# Fitting a minibinder to HxsD

An arginine on a helix of HxsD, a His-Xaa-Ser system protein from Gammaproteobacteria, meets our 94-residue minibinder in three ways: through a salt bridge, a hydrogen bond to the binder's backbone, and side-chain packing.

Target sequence: MESSQYVVDRRLYSDDVVARAAHRYTGKHKVELRIEGDTIVASFESPSLPEDIDASFARDLLDERLRAQVRAETAGLQEELLKAALAQAQPPVTPDVQV

Starting binder: SIDIDDVLDQVIDLLENNKGVDLSDEFEVESLVEDYLDENVEDEDPDILVDVDVRIVRIKAGQPVVAILIQLIPGDPSKLPEQVQTGIADYPVQ

Modelled complex:
Amino acid sequence: MESSQYVVDRRLYSDDVVARAAHRYTGKHKVELRIEGDTIVASFESPSLPEDIDASFARDLLDERLRAQVRAETAGLQEELLKAALAQAQPPVTPDVQV
Amino acid sequence: SIDIDDVLDQVIDLLENNKGVDLSDEFEVESLVEDYLDENVEDEDPDILVDVDVRIVRIKAGQPVVAILIQLIPGDPSKLPEQVQTGIADYPVQ
Repeated sequence: MESSQYVVDRRLYSDDVVARAAHRYTGKHKVELRIEGDTIVASFESPSLPEDIDASFARDLLDERLRAQVRAETAGLQEELLKAALAQAQPPVTPDVQV
Repeated sequence: SIDIDDVLDQVIDLLENNKGVDLSDEFEVESLVEDYLDENVEDEDPDILVDVDVRIVRIKAGQPVVAILIQLIPGDPSKLPEQVQTGIADYPVQ
């Protein structure tokens, strides 16, 4: 059984970003996140860990942070698209002019 | 170059071919779509990052649908946010 720990600075990465990055590893490894003050300690455990797991996780943190930034910057557009999908999912039976 | 409309079509086809997936489970649908797009978009184009957000839309008058919001994010910071491609696919929940 092999294990590795990665220490994440919470000033650079939100808790949600860390959780999303770590989730990508739960299929192959036991993953645990523990908050320790200004850090989150990510622990990975499996019979065989990739040698590049630290580099891989660091990249996933950056990718998840970029995804989160884009989600925040496009939240208005996303709500508009969801409203449009709601209108298309309702079958047109009669004109509806109600408020 | 990758087009959001082609990605949305691929996602619809994916859902049609995976009848065993619980379409009322946002996390299961999101995982299925994320795994597919990781293999078929992100692995094929290292300059594109894909983001997926799945929501179940429940409508009193209509059939519930799963809405899949997808963003194709270029890796070049000078292209953000105006070159982010954003789209939505919807699929009926049975």

That residue is the target's Arg67. Every structure and every effect on binding described here comes from computation, not experiment.

## The strand beside target Arg67

Q: Binder Leu49, on the first strand, rests against target Asp63, Leu66 and Arg67. Could you tell me whether L49Y improves affinity?

A: No, predicted affinity drops sharply, and no reliable bound structure emerges. The site probably suits a compact aliphatic side chain better than a broad ring.

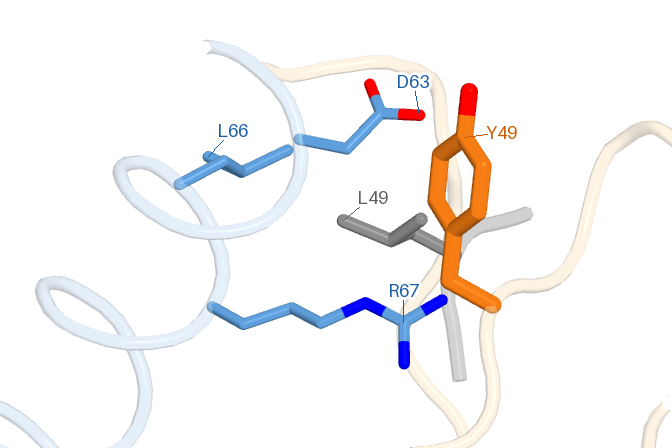
L49Y is shown with the old side chain in gray, the new one in orange, and target Asp63, Leu66 and Arg67 in blue. Throughout, dashed lines are the polar contacts of just the one model drawn; the text follows the consensus of the predictions, so the two can differ.

Q: Binder Asp51 touches target Arg67 and forms a salt bridge with target Arg71. What verdict would you give D51Y?

A: Unfavourable; modelled binding falls a long way, with no convincing placement. Losing the negative charge beside two arginines is a likely cause.

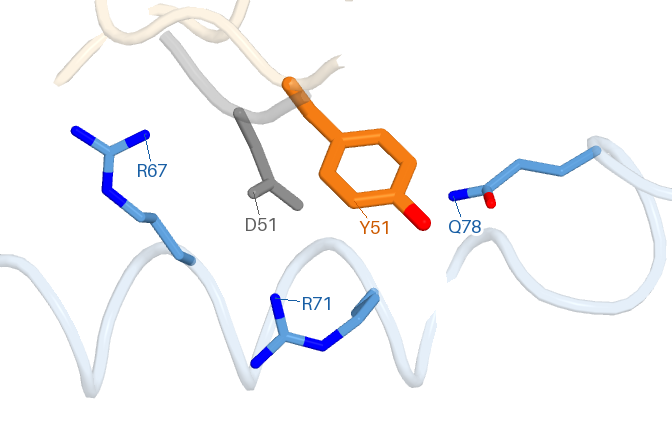
D51Y is shown with target Arg67, Arg71 and Gln78.

Q: L49K/D51W/G87W alters both those positions, plus a binder glycine that grazes target Leu81. Does this mutant outperform the best design so far, still the starting one?

A: No, it is predicted to underperform badly, and its placement is uncertain. Lysine near Arg67 and the missing Asp51 charge are both suspects, but their effects cannot be separated.

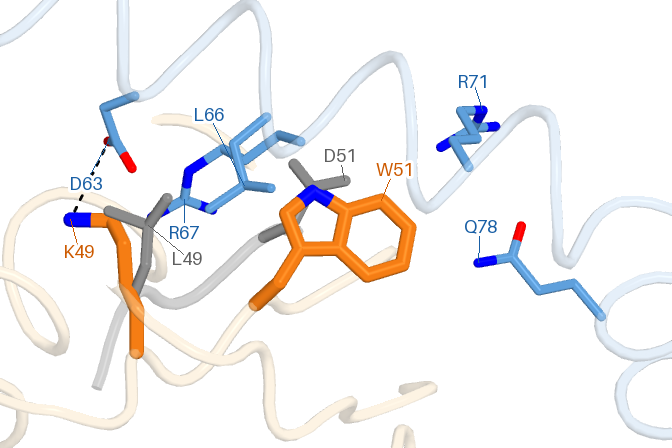
L49K and D51W appear beside target Asp63, Leu66, Arg67, Arg71 and Gln78.

## Along the target's helical face

Q: Binder Thr86 lies against target Leu77 and Leu81, binder Ile88 meets target Leu81, Leu82 and Ala85, and binder Asp38 has no lasting contact. How does D38Y/T86W/I88L compare with the best design so far?

A: It is expected to bind far more weakly, and no dependable complex is found. Tryptophan may crowd the leucine patch, though it is never tested alone.

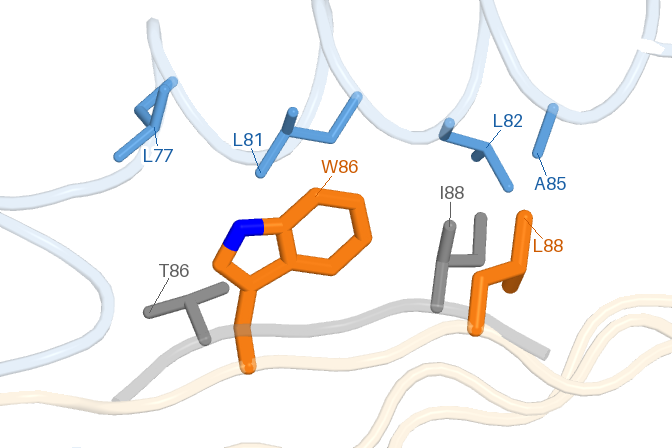
T86W and I88L appear with target Leu77, Leu81, Leu82 and Ala85.

Q: Binder Ile59 touches target Ala89 and Gln90, just beyond the helix. Would I59L make a stronger or weaker binder?

A: Neither; the prediction is comparable. Leucine keeps both contacts, suggesting that the exact branching matters little here.

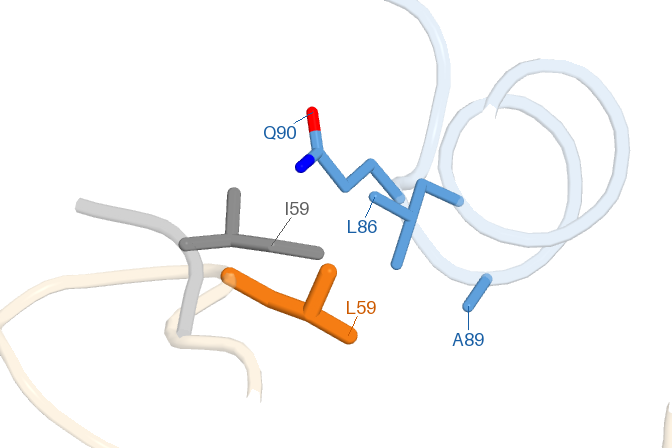
I59L is shown near target Leu86, Ala89 and Gln90.

Q: Val84, in a binder loop, leans on target Val70. Does V84N push affinity up or down?

A: Far down in the calculation, with no trustworthy bound arrangement. A polar amide is presumably a poor partner for the target's valine.

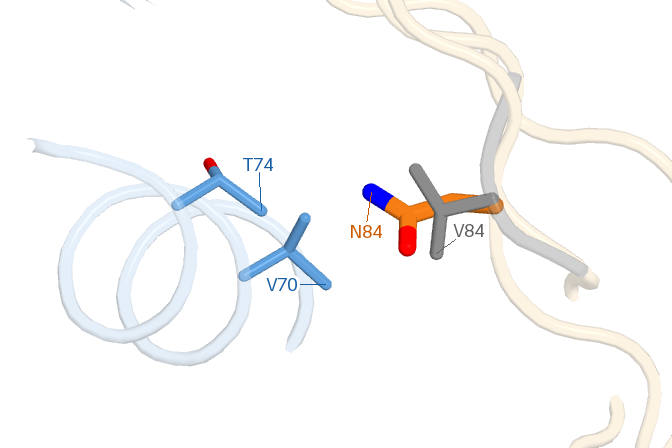
V84N is shown with target Val70 and Thr74.

Q: Binder Ile73, on the second strand, nestles against target Leu66, Arg67 and Val70. Does I73T improve affinity?

A: No, computed affinity drops steeply, and the binder cannot be placed reliably. Threonine, smaller and more polar, probably covers this oily patch poorly.

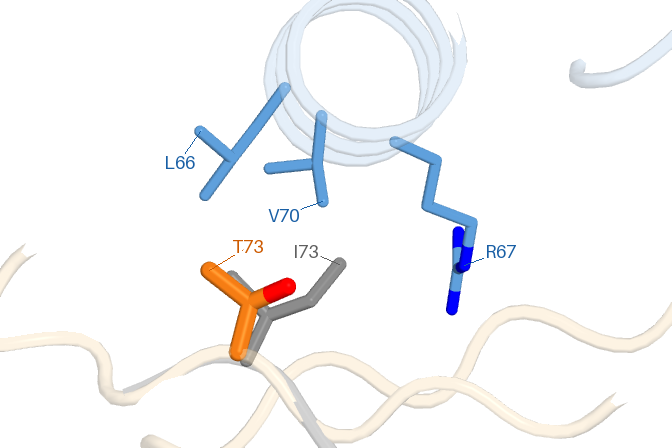
I73T is overlaid on the earlier design's pose beside target Leu66, Arg67 and Val70.

Q: Binder Asp53, on the first strand, has no consistent target partner. What is your verdict on D53P?

A: Neutral; predicted binding is flat. Proline meets target Arg71 and Gln78, and the binder shifts, gaining packing on target Leu82 while losing some on Arg67, Leu86 and Ala89. The gains and losses may cancel.

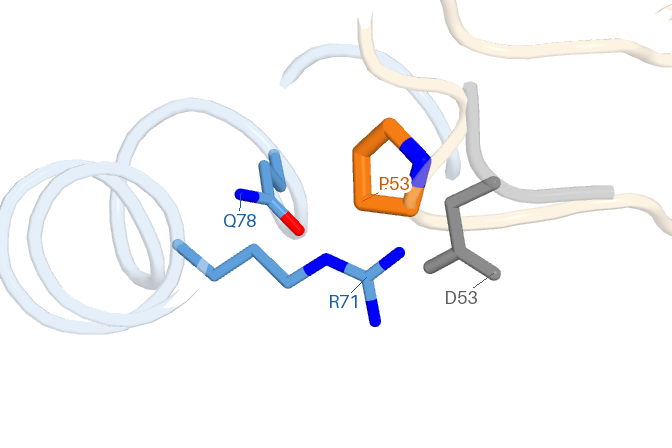
D53P appears with target Arg71 and Gln78.

Q: Binder Asp90, on the third strand, only brushes target Ala85. Is it correct to say that D90I outperforms the best design so far?

A: Correct; it is predicted to bind better, and D90I is carried forward. The binder shifts, and isoleucine settles against Ala85. A nonpolar, strand-favouring residue plausibly suits that methyl group better than a carboxylate does.

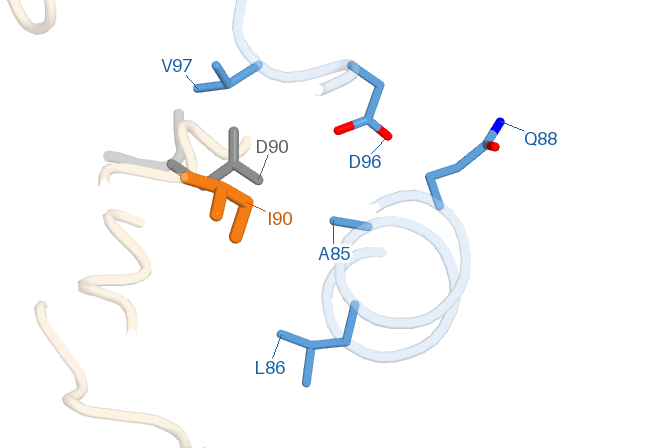
D90I is shown with target Ala85, Leu86, Gln88, Asp96 and Val97.

## The first strand and the loops

Q: Binder Asp51 now touches target Arg67 and pairs with target Arg71, which also hydrogen-bonds to the backbone of binder Val52. Binder Asp9 has no stable contact. How does D9N/D51E/V52I compare?

A: It binds much more weakly in the model. Glu51 keeps the salt bridge, but the binder moves, Ile52 loses the hydrogen bond, and a salt bridge from binder Asp38 to target Arg24 disappears. New packing on target Leu66 and Leu82 does not compensate. Geometry seems to matter alongside charge, though no single change can be blamed.

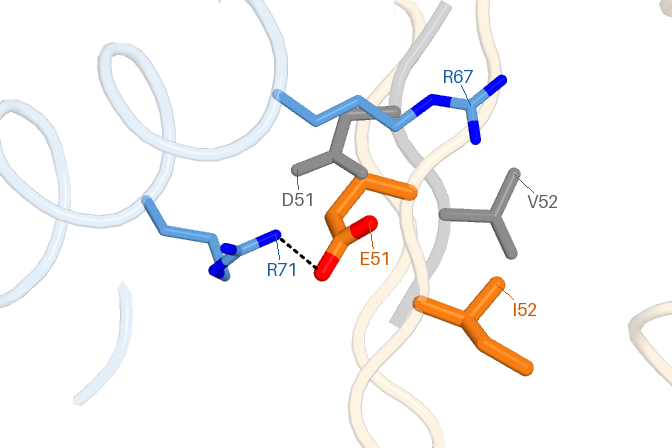
D51E and V52I appear with target Arg67 and Arg71.

Q: Binder Leu49 sits against target Asp63, Leu66 and Arg67. In the binder's loops, Lys60 touches target Gln90 and Pro81 skims target Glu73. Would L49E/K60T/P81A be stronger or weaker?

A: Far weaker, by prediction, with no credible complex. Glutamate may be repelled by Asp63, although the other changes could contribute.

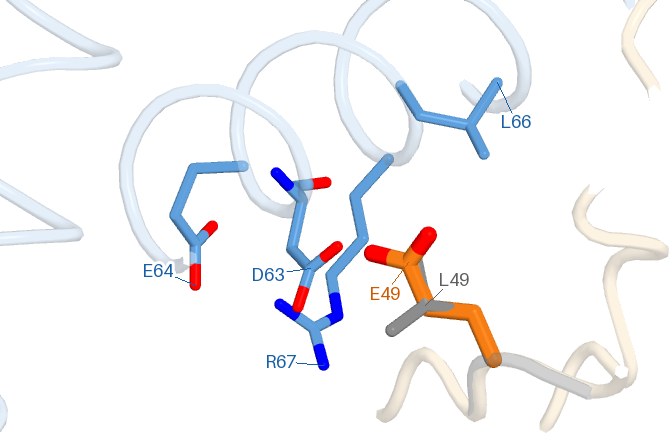
L49E is overlaid on the earlier design's pose near target Asp63, Glu64, Leu66 and Arg67.

Q: Return to binder Val84, against target Val70. In your opinion, does V84L push affinity up or down?

A: Neither direction, the model suggests. Leucine keeps the contact, while binder Gln71 loses its hydrogen bond to target Gln78. Set beside V84N, this implies that nonpolar character matters more here than exact size.

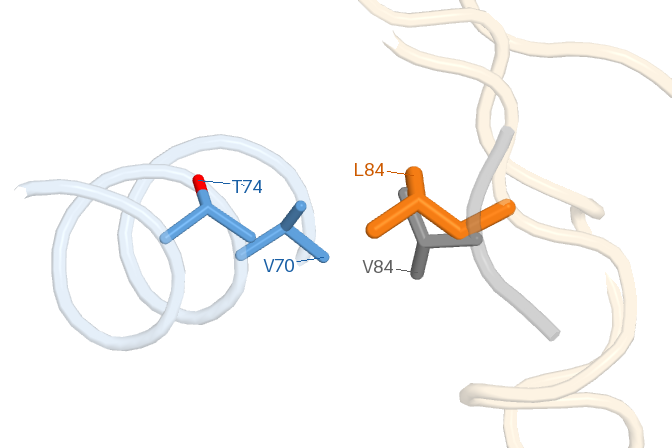
V84L is shown with target Val70 and Thr74.

Q: D9S/L49K/P81T revisits the binder's uninvolved Asp9, its Leu49 on target Asp63, Leu66 and Arg67, and its Pro81 near target Glu73. Does affinity improve?

A: No, predicted affinity drops. Lys49 forms a salt bridge with Asp63 but leaves Leu66 and Arg67, and neither Ser9 nor Thr81 holds a contact. Binder Gln71 again loses its bond to target Gln78. The new charge pair may not repay the lost packing, though the changes are tested together.

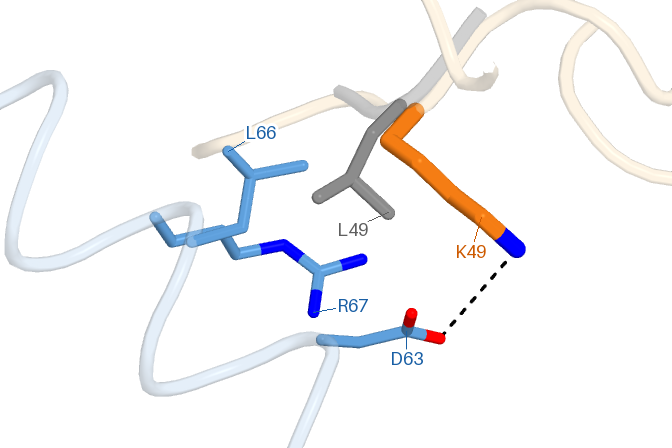
L49K appears with target Asp63, Leu66 and Arg67.

Q: Binder Arg55 grazes target Gln78, Glu79 and Leu82, binder Leu80 just reaches target Leu66, and binder Ala89 has no regular partner. What verdict would you give R55A/L80H/A89K?

A: Neutral; computed binding is flat. None of the new residues holds a contact. The binder shifts, gaining packing on target Leu66, Val70 and Ala89 while losing a hydrogen bond to Arg71 and some packing on Ala85, perhaps an even trade.

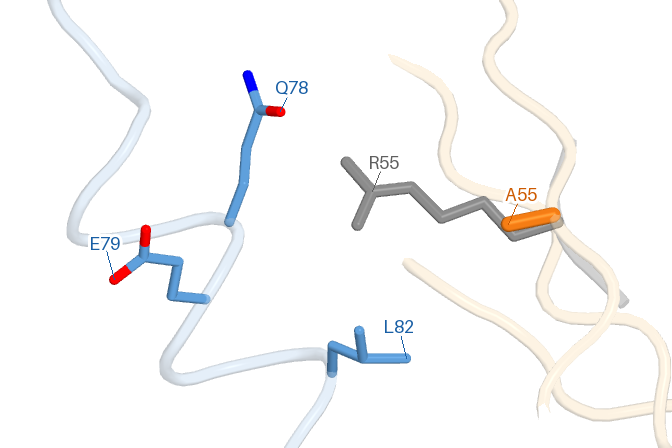
R55A is shown with target Gln78, Glu79 and Leu82.

Q: Gly75, in a binder loop, makes no lasting contact. Does G75R outperform the best design so far?

A: Yes, it does in the prediction, and G75R is kept alongside D90I. Arg75 forms a salt bridge with target Asp63, although binder Gln71 loses its bond to target Gln78. The likely advantage is that this charge reaches Asp63 while binder Leu49 stays in place.

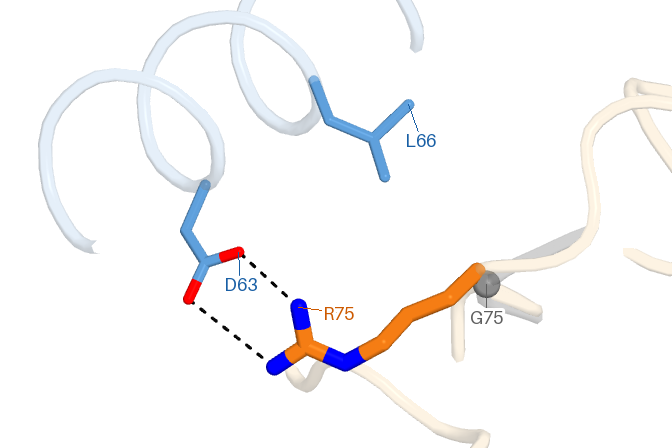
G75R appears with target Asp63 and Leu66.

## The binder's helices and the target's tail

Q: Binder Asp5, on the first helix, has no steady partner. Binder Asp38, on the second, pairs with target Arg24, and binder Val57 touches target Leu86. How does D5E/D38E/V57A compare?

A: It is predicted to bind more tightly, and all three changes are kept. Glu38 and Ala57 preserve the old contacts, while Glu5 meets target Val99. Binder Ile4, Leu8 and Ile12 gain packing on target Val99, Val97 and Pro95, respectively. Covering this nonpolar tail may explain the gain, but no individual change can take the credit.

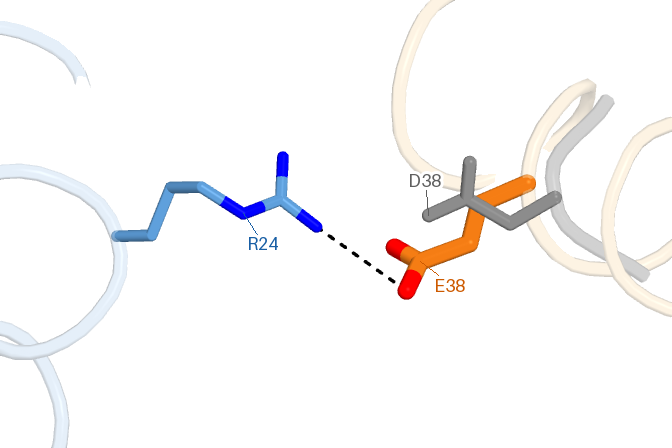
D38E is shown with target Arg24.

Q: Binder Ile88 touches target Leu81, Leu82, Ala85 and Gln98, sharing a backbone hydrogen bond with Gln98. Binder Tyr91 rests on target Pro95, and binder Leu49 on target Asp63, Leu66 and Arg67. Would L49F/I88S/Y91L be stronger or weaker?

A: Much weaker, as modelled. Phe49 loses Leu66, Ser88 only grazes Leu81 and Ala85, and Leu91 leaves Pro95. The binder shifts, and its first helix loses target Val97 and Val99. Lost nonpolar packing is the probable cause, though each change's share is unknown.

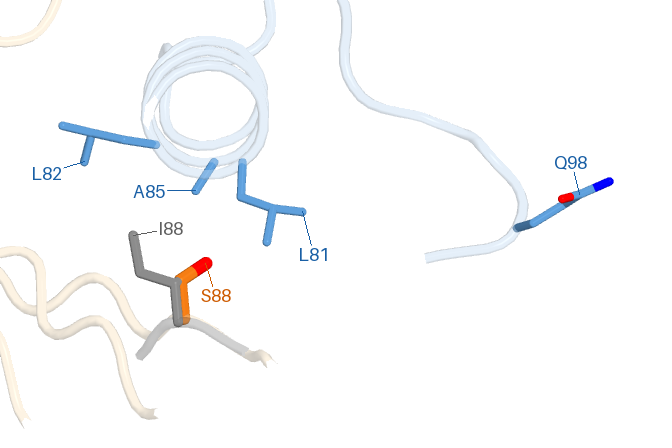
I88S appears with target Leu81, Leu82, Ala85 and Gln98.

## The whole interface

The best design overall carries D5E/D38E/V57A/G75R/D90I. It is predicted to bind far better than the start, with a confidently modelled interface.

Final sequence: SIDIEDVLDQVIDLLENNKGVDLSDEFEVESLVEDYLEENVEDEDPDILVDVDVRIARIKAGQPVVAILIQLIPRDPSKLPEQVQTGIAIYPVQ

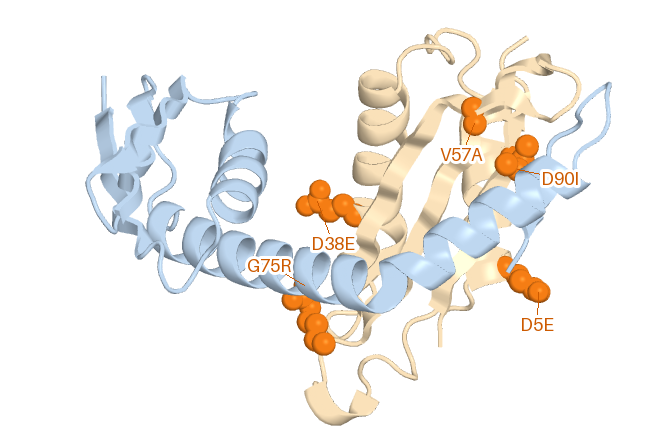
The final complex shows the target in pale blue and the binder in pale orange, with side chains that differ from the start as orange spheres.

The predictions favour nonpolar cover along the target's helical face: on the binder, leucine at 49, isoleucine at 73 and 90, valine or leucine at 84, and isoleucine or leucine at 59. Combined changes also point, less firmly, to keeping binder Ile88 and Tyr91 and laying the first helix against the target's tail.

Around that surface, they favour complementary charges: binder Asp51 facing target Arg71, binder Arg75 facing target Asp63, and probably an acid at binder position 38 facing target Arg24. They argue against aromatic or charged replacements for binder Leu49, bulky rings at 51, and polar side chains at 73 or 84. A new salt bridge looks most useful where it costs no existing packing.